Target, the putative N-acetyltransferase YycN from Streptomyces: MMLSMKEAMRQELVRLRLMTEAEYAEYEPYVIADYAQRNVAAGTFTQGEAMERARTDFAKLLPQGASTADNYLHAVEDPSGERVGNLWYAIRRSAGNTTAFILNMEIFAEHQGRGFGRGLLHACAQDAAGHGARAVEIQILGSEDEKRSLFRSVGMLEKRIVMTWNLKDSGEVEGER

Starting antibody Fv: VH: EVKLVESEGGLVQPGSSMKFSCTASGFSIIHYIMAWVRQVPGKGLEWVANIAAFVDRTDYLDSLKSRFIISRDNAKNILYLQMSSLKSEDTATYYCARVRSDGLMAYWGQGTTLTVSS VL: DIVMTQSQKFMSTSVGDRVSVTCKASQNVGNNVAWYQQKPGQSPKALIYSASTRVSGVPDRFTGSGSGTDFTLTINNVQSEDLAYFCQQYVNRKATFGGGTKLEIK

Co-folded model of the target and the binder:
Amino acid sequence: MMLSMKEAMRQELVRLRLMTEAEYAEYEPYVIADYAQRNVAAGTFTQGEAMERARTDFAKLLPQGASTADNYLHAVEDPSGERVGNLWYAIRRSAGNTTAFILNMEIFAEHQGRGFGRGLLHACAQDAAGHGARAVEIQILGSEDEKRSLFRSVGMLEKRIVMTWNLKDSGEVEGER
Amino acid sequence: EVKLVESEGGLVQPGSSMKFSCTASGFSIIHYIMAWVRQVPGKGLEWVANIAAFVDRTDYLDSLKSRFIISRDNAKNILYLQMSSLKSEDTATYYCARVRSDGLMAYWGQGTTLTVSS
Amino acid sequence: DIVMTQSQKFMSTSVGDRVSVTCKASQNVGNNVAWYQQKPGQSPKALIYSASTRVSGVPDRFTGSGSGTDFTLTINNVQSEDLAYFCQQYVNRKATFGGGTKLEIK
């Protein structure tokens, strides 16, 4: 099966390069802070606890840092070698299924709107297939609704949706019929 | 469009201090290694300092690290070079540059000239 | 520190010639060498990285070669401007430039 011209061009838009140890040392505090702030914005962390919870979560996810087994941390580069983003995914194996779970993906704001996000997803899928993955999954926060159209555009399907009904202090629910 | 614009240069006396700024547009400086490089008349290019992507780790030419401080303001997208105890050998054109992880300095400012003279 | 030596500071040449600019590192730098062009009164412009890879948009008359300690920038079809060329190494997060080679065009 031959790739379409559009698919081939998207796969050529970005290159994945594993982070060096020096790059990981700079990435780690950055991605922890980003994760903390994204969860504050989504209401899953309070501002006061956000960094402590984020550090605790990352210590569990990457106990050996960039060398942690089944975790692949990449600098995302354009064809000229310029860094345009980051990708971290983990291979998870369960009940005969192998999935690549994206823990962090980012196209820097100044590079958005140029197809790099779609290119990154295709590059991730190809890279993860080389590790035996049959699916690529990501969990997005409710506050990140703009990302859903990107994921749908490459054929990803929603698997689980969590809905929250915030109740008022008195227990009354507004607009209930 | 990536652009780097250094602040105005100057003529100062030995022992003085001076601070250059470099205003970046077309990208966010937090995402990239940033550098200062100077060109001393007759000696070519000399790397001065780097500041890392994402964090404020700095590296300096050993002979300058007691007198020069690289820093940045990510919110304003400005890179700085604070220079103190200036000497006549610090006379040079100073460039800011964006640096790739492999060391390539793909983007340079137009340069700004410091003259240290009595 | 790693010293980058460009032994020829000046080279006389003519429009259309082929010229080789050399650079020697004081210790093995692998292929971690870049080349820059500088016109009078202008900032440097990146030409080559990883010893032999052209920066996007750089004409193919510029060719880089070498590894380890000995590196060469070959310029085919020399143009009619006085230009300076610098090599650069980058290991351990510190850069060192060669002293530069200026072409004098007759």

The site took in helical target residues (A22, E23, E26, Y27, P29, Y30 and A109 to H111), strand residues (R17, N86 and E106) and loop residues (S80 to R83, and F108). It was rich in glutamates, with aromatic rings and arginines among them. Antibody residues are marked heavy or light, and numbering runs sequentially along each chain. The structures were modelled, and every effect on binding was a computed judgment of the predicted interface, with nothing measured.

Round 1 tried heavy F54L in CDR-H2, where the phenylalanine rested against target E26, Y30, R83 and F108. The replacement was predicted to be severely damaging, and the starting design remained the incumbent, the best design so far. The variant could not be placed reliably on the target. Leucine is still hydrophobic, so this patch probably needed the broad, flat face of a ring, which suits both aromatic neighbours and arginine.

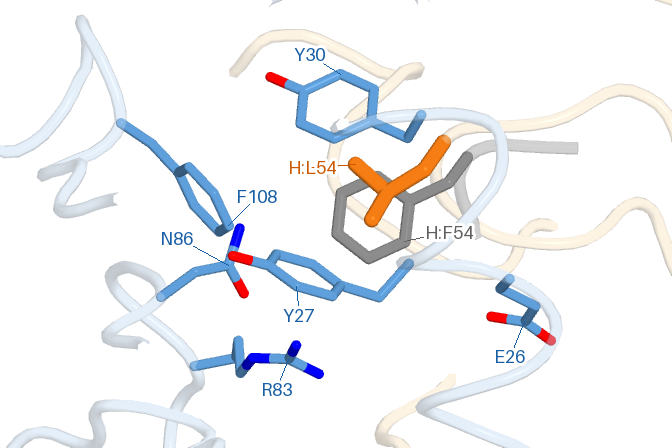
Heavy F54L is shown with the old side chain in gray, the new one in orange, and target residues including E26, Y30, R83 and F108 in blue. Throughout, dashed lines are the polar contacts of just the one model drawn; the text goes by what most predictions agree on, which may be fewer bonds.

Heavy R100H followed in round 2. This CDR-H3 arginine hydrogen-bonded to the backbone of target S80 and lay along G81 and E82. Histidine was computed to be highly unfavorable, with no dependable binding geometry. Being shorter and mostly neutral, it may have lacked both the reach to that backbone and the charge to complement target E82.

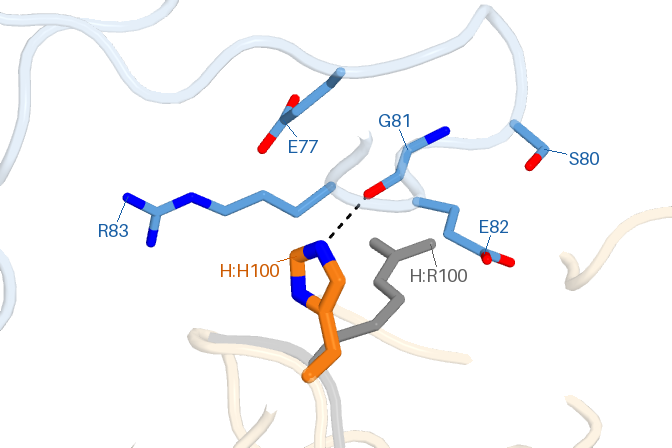
Heavy R100H is shown beside target S80, G81, E82 and R83.

Round 3 combined heavy F54H and R57N, changing the ring that met target E26, Y30, R83 and F108 and the CDR-H2 arginine that formed a salt bridge with target E26. The pair was predicted to be damaging. Its contacts were uncertain, and either a smaller, more polar ring or the lost positive charge could have been responsible.

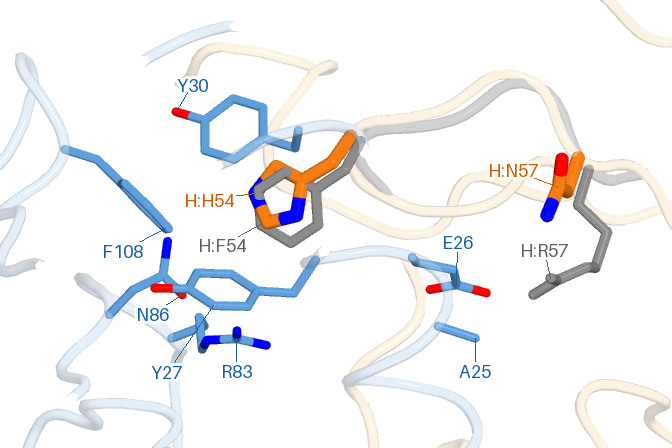
Heavy F54H and R57N appear with target E26, Y30, R83 and F108.

In round 4, heavy S101T altered a CDR-H3 serine that hydrogen-bonded to target R17 and E23. Against the incumbent, this was computed to be strongly unfavorable. No trustworthy model of the complex emerged. Threonine retains the hydroxyl, so its extra methyl group may have crowded the site or turned the hydroxyl away from its partners.

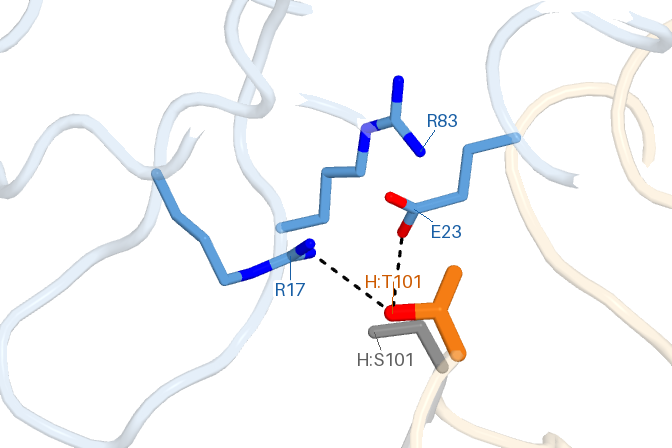
Heavy S101T is drawn with target R17, E23 and R83.

Round 5 paired heavy H31D with light Y49F. The CDR-H1 histidine leaned on target F108 and hydrogen-bonded to E110, while the framework tyrosine only grazed target S80. Together the replacements were predicted to be very damaging, and the binding position was unresolved. An aspartate facing target E110 would plausibly be repelled, although a contribution from the light chain could not be excluded.

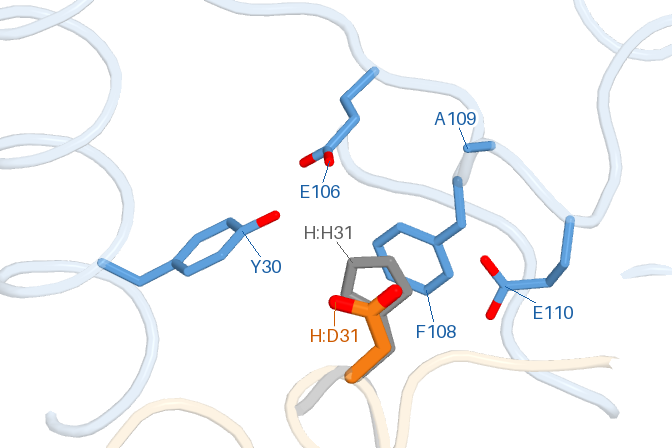
Heavy H31D, laid onto the earlier design's pose, is shown near target E106, F108 and E110.

Heavy S28T and I30K, both in CDR-H1, made up round 6. The serine used its backbone to hydrogen-bond to target E110, and the isoleucine had only marginal contact with target Y30. The combination was computed to be highly unfavorable. It gave no reliable structure, and the old contacts did little to explain so large an effect.

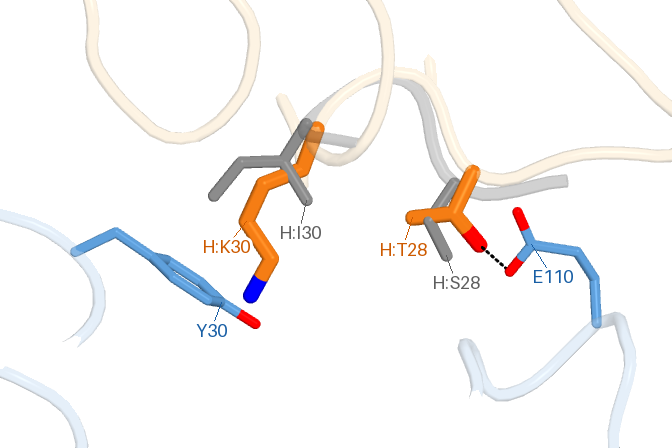
Heavy S28T and I30K are shown with target Y30 and E110.

Round 7 tested heavy R98K at the base of CDR-H3, where arginine formed a salt bridge with target E82. Lysine was computed to be favorable, and this variant became the incumbent. The salt bridge persisted, and heavy Y32 gained both a hydrogen bond and packing contact with target E82. The slimmer charged tip of lysine may have made room for the tyrosine to share that glutamate.

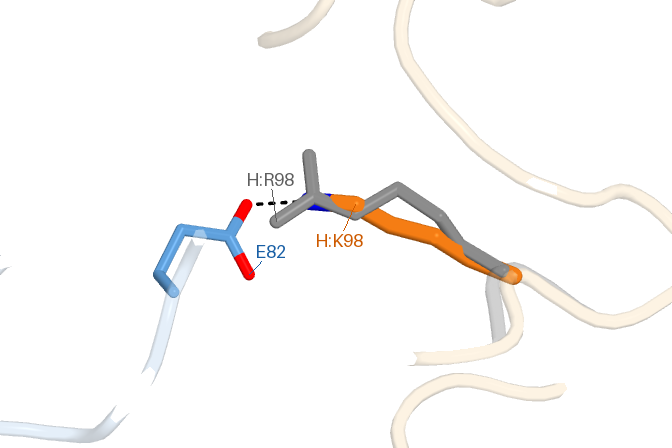
Heavy R98K is shown opposite target E82.

Round 8 introduced heavy Y32N and V55N into the design carrying heavy K98. The CDR-H1 tyrosine hydrogen-bonded to target E82, H111 and the backbone of R83, and it lay against E82 and R83. The CDR-H2 valine touched target E26 and P29. These replacements were predicted to be severely damaging. Heavy N32 scarcely reached target E82, heavy N55 kept target E26 but lost P29, and the salt bridge from heavy R57 to target E26 disappeared. Asparagine seemed too short to stand in for tyrosine, though the losses in CDR-H2 may also have mattered.

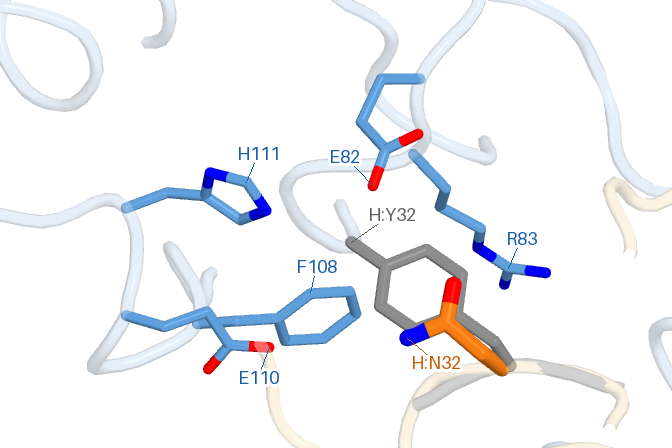
Heavy Y32N is drawn among target E82, R83, F108, E110 and H111.

In round 9, heavy Y32E and R57K changed the tyrosine that linked target E82, R83 and H111, along with the arginine paired with target E26. The result was computed to be strongly unfavorable, with no credible docked arrangement. A new carboxylate near target E82 was a likely liability, but this pair alone could not separate the two effects.

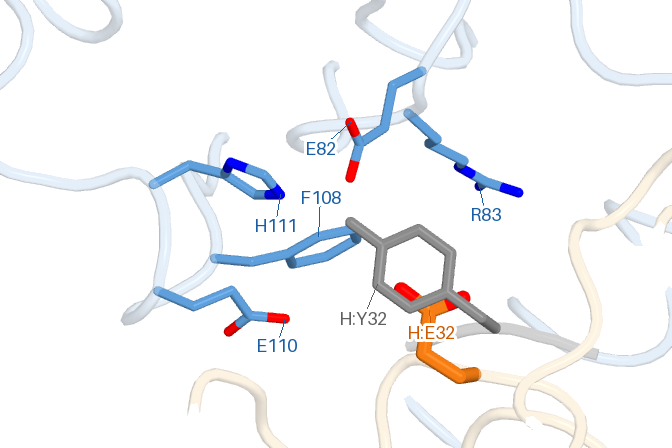
Heavy Y32E appears beside target E82, R83 and H111.

Round 10 brought heavy I30A and Y32R. The isoleucine just brushed target Y30, whereas the tyrosine engaged target E82, R83 and H111. Relative to the incumbent, the pair was predicted to be very damaging, and its contacts could not be assigned. Positive charge near target E82 perhaps could not make up for the ring and hydroxyl, though the alanine may also have disturbed the loop.

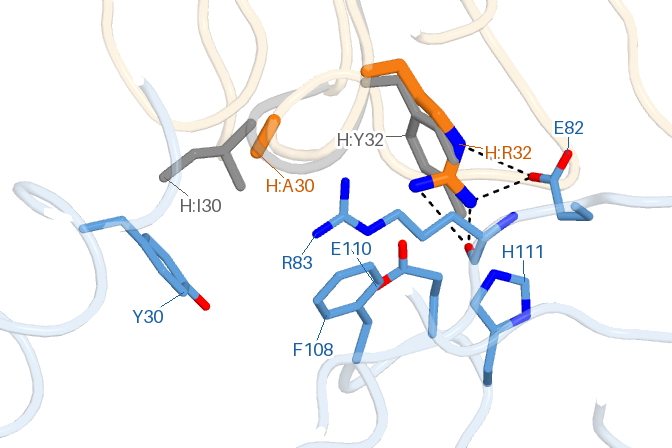
Heavy Y32R and I30A are shown with target Y30, E82, R83 and H111.

Heavy Y32E was tried alone in round 11, replacing the same tyrosine between target E82, R83 and H111. It was computed to be highly unfavorable, again without a reliable placement. This replacement was therefore enough for a large predicted loss without heavy R57K. Glutamate probably gave up the ring's packing while bringing negative charge close to target E82 and E110.

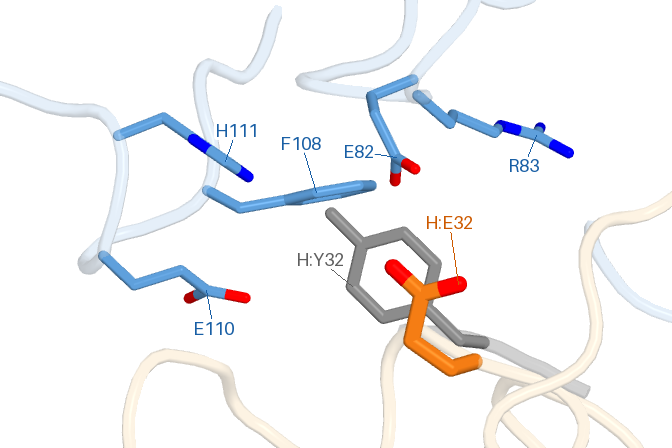
Heavy Y32E is drawn with target E82, R83, F108, E110 and H111.

Round 12 joined heavy H31Y to F54R. In the incumbent, the histidine contacted target F108 and E110, and the phenylalanine sat against target Y30, R83 and F108. The two together were predicted to be severely damaging, and the complex was too uncertain to interpret. Arginine may have been repelled by target R83, and tyrosine may have been too long to reproduce the histidine's hydrogen bond.

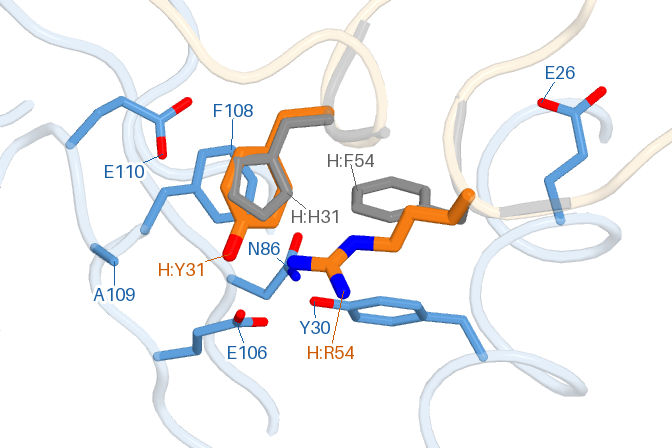
Heavy F54R and H31Y, laid onto the earlier design's pose, appear with target E26, Y30, F108 and E110.

Round 13 made the single replacement heavy H31S, removing the ring that rested on target F108 and hydrogen-bonded to E110. Serine was computed to be strongly unfavorable. No convincing binding mode was found. Since serine adds neither charge nor bulk, the likeliest reading was that histidine's own mix of packing and hydrogen bonding mattered, which would also fit the aspartate and tyrosine variants.

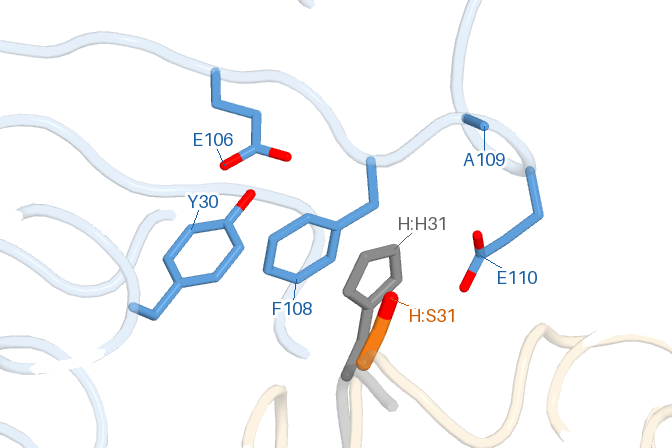
Heavy H31S is shown near target F108, A109 and E110.

In round 14, heavy A52F enlarged a CDR-H2 alanine that touched target E26. Phenylalanine was predicted to be advantageous, and it joined heavy K98 in the new incumbent. Its partner was still target E26, so no new partner explained the gain. The larger side chain may simply have covered more of the glutamate's nonpolar stem.

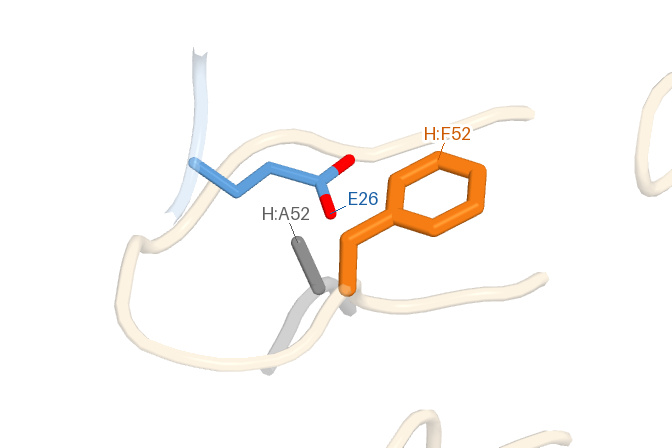
Heavy A52F is shown next to target E26.

Round 15 combined heavy F27Y and Y32D in CDR-H1. The phenylalanine made only glancing contact with target E110, while the tyrosine still bonded to target E82, R83 and H111. This variant was computed to be highly unfavorable and could not be positioned with any certainty. A short acid at heavy position 32 was the likelier cause, given the result for glutamate there, but heavy F27Y was never tested alone.

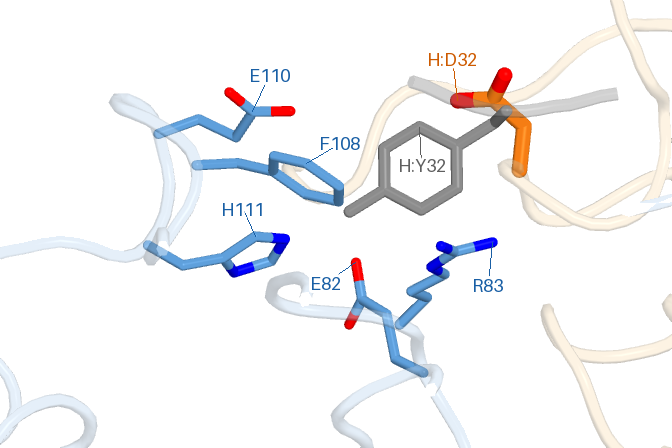
Heavy Y32D appears among target E82, R83, E110 and H111.

Round 16 tried heavy K98R, returning the lysine that paired with target E82 to arginine, now with heavy F52 present. The reversal was predicted to be damaging, so lysine stayed. Arginine kept the salt bridge, but heavy Y32 lost its hydrogen bond and packing with target E82. This mirrored round 7 and supported the idea that lysine helped by accommodating the tyrosine.

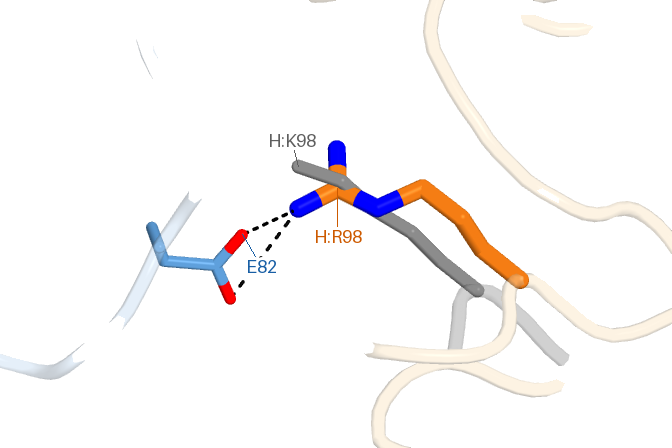
Heavy K98R is drawn with target E82.

Round 17 paired heavy S28Y with R57K. The serine's backbone hydrogen-bonded to target E110, and the arginine formed a salt bridge with target E26. The pair was computed to be favorable, and both replacements entered the incumbent. Heavy Y28 kept the backbone bond and laid its side chain against target A109 and E110, while heavy K57 kept the salt bridge and added packing against target E26. Extra contact around preserved polar bonds was a plausible reason, though neither replacement could be credited separately.

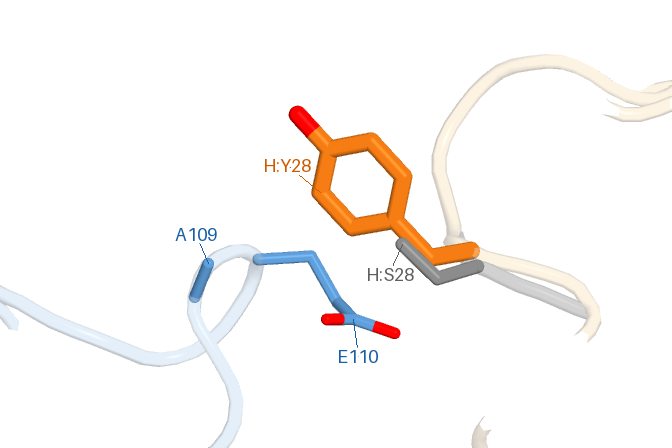
Heavy S28Y is shown beside target A109 and E110.

The best design overall came from round 17 and carried heavy S28Y, A52F, R57K and R98K: VH: EVKLVESEGGLVQPGSSMKFSCTASGFYIIHYIMAWVRQVPGKGLEWVANIFAFVDKTDYLDSLKSRFIISRDNAKNILYLQMSSLKSEDTATYYCAKVRSDGLMAYWGQGTTLTVSS VL: DIVMTQSQKFMSTSVGDRVSVTCKASQNVGNNVAWYQQKPGQSPKALIYSASTRVSGVPDRFTGSGSGTDFTLTINNVQSEDLAYFCQQYVNRKATFGGGTKLEIK

Taken together, these replacements were predicted to be highly advantageous over the start, and the interface was modelled with confidence. The heavy chain supplied nearly all of it, although the unchanged light R93 in CDR-L3 also formed a salt bridge with target E26.

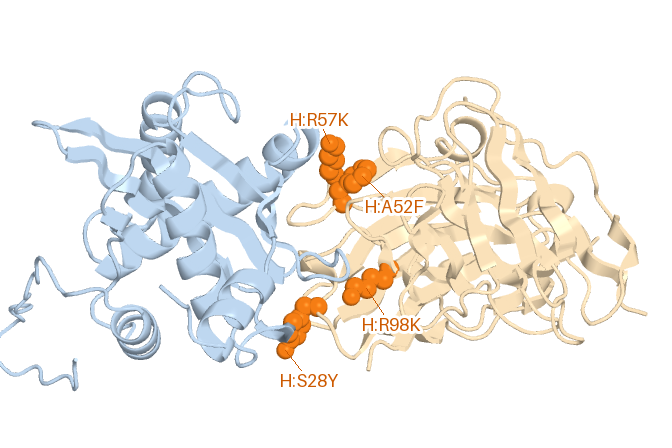
The whole final complex is shown with the target in pale blue, the binder in pale orange, and side chains that differ from the start as orange spheres.

Against this target, the predictions favored an aromatic centre: heavy H31 against target F108 and E110, heavy Y32 linking target E82, R83 and H111, and heavy F54 against target Y30, R83 and F108. Around it they favored positive side chains facing glutamates, with lysine preferred at heavy 98 for target E82, and either lysine or arginine able to bridge from heavy 57 to target E26. They also favored keeping the long heavy R100 at the target S80 backbone and the small heavy S101, which began beside target R17 and E23. Larger aromatic side chains suited heavy 52 and, alongside heavy K57, heavy 28.

The predictions argued against acids at heavy 31 or 32 and against giving up the central rings, although several of those replacements were seen only in pairs. Even the mild-looking heavy F54L and S101T were computed to be very costly. The favored changes kept the existing polar bonds and added close contact around them.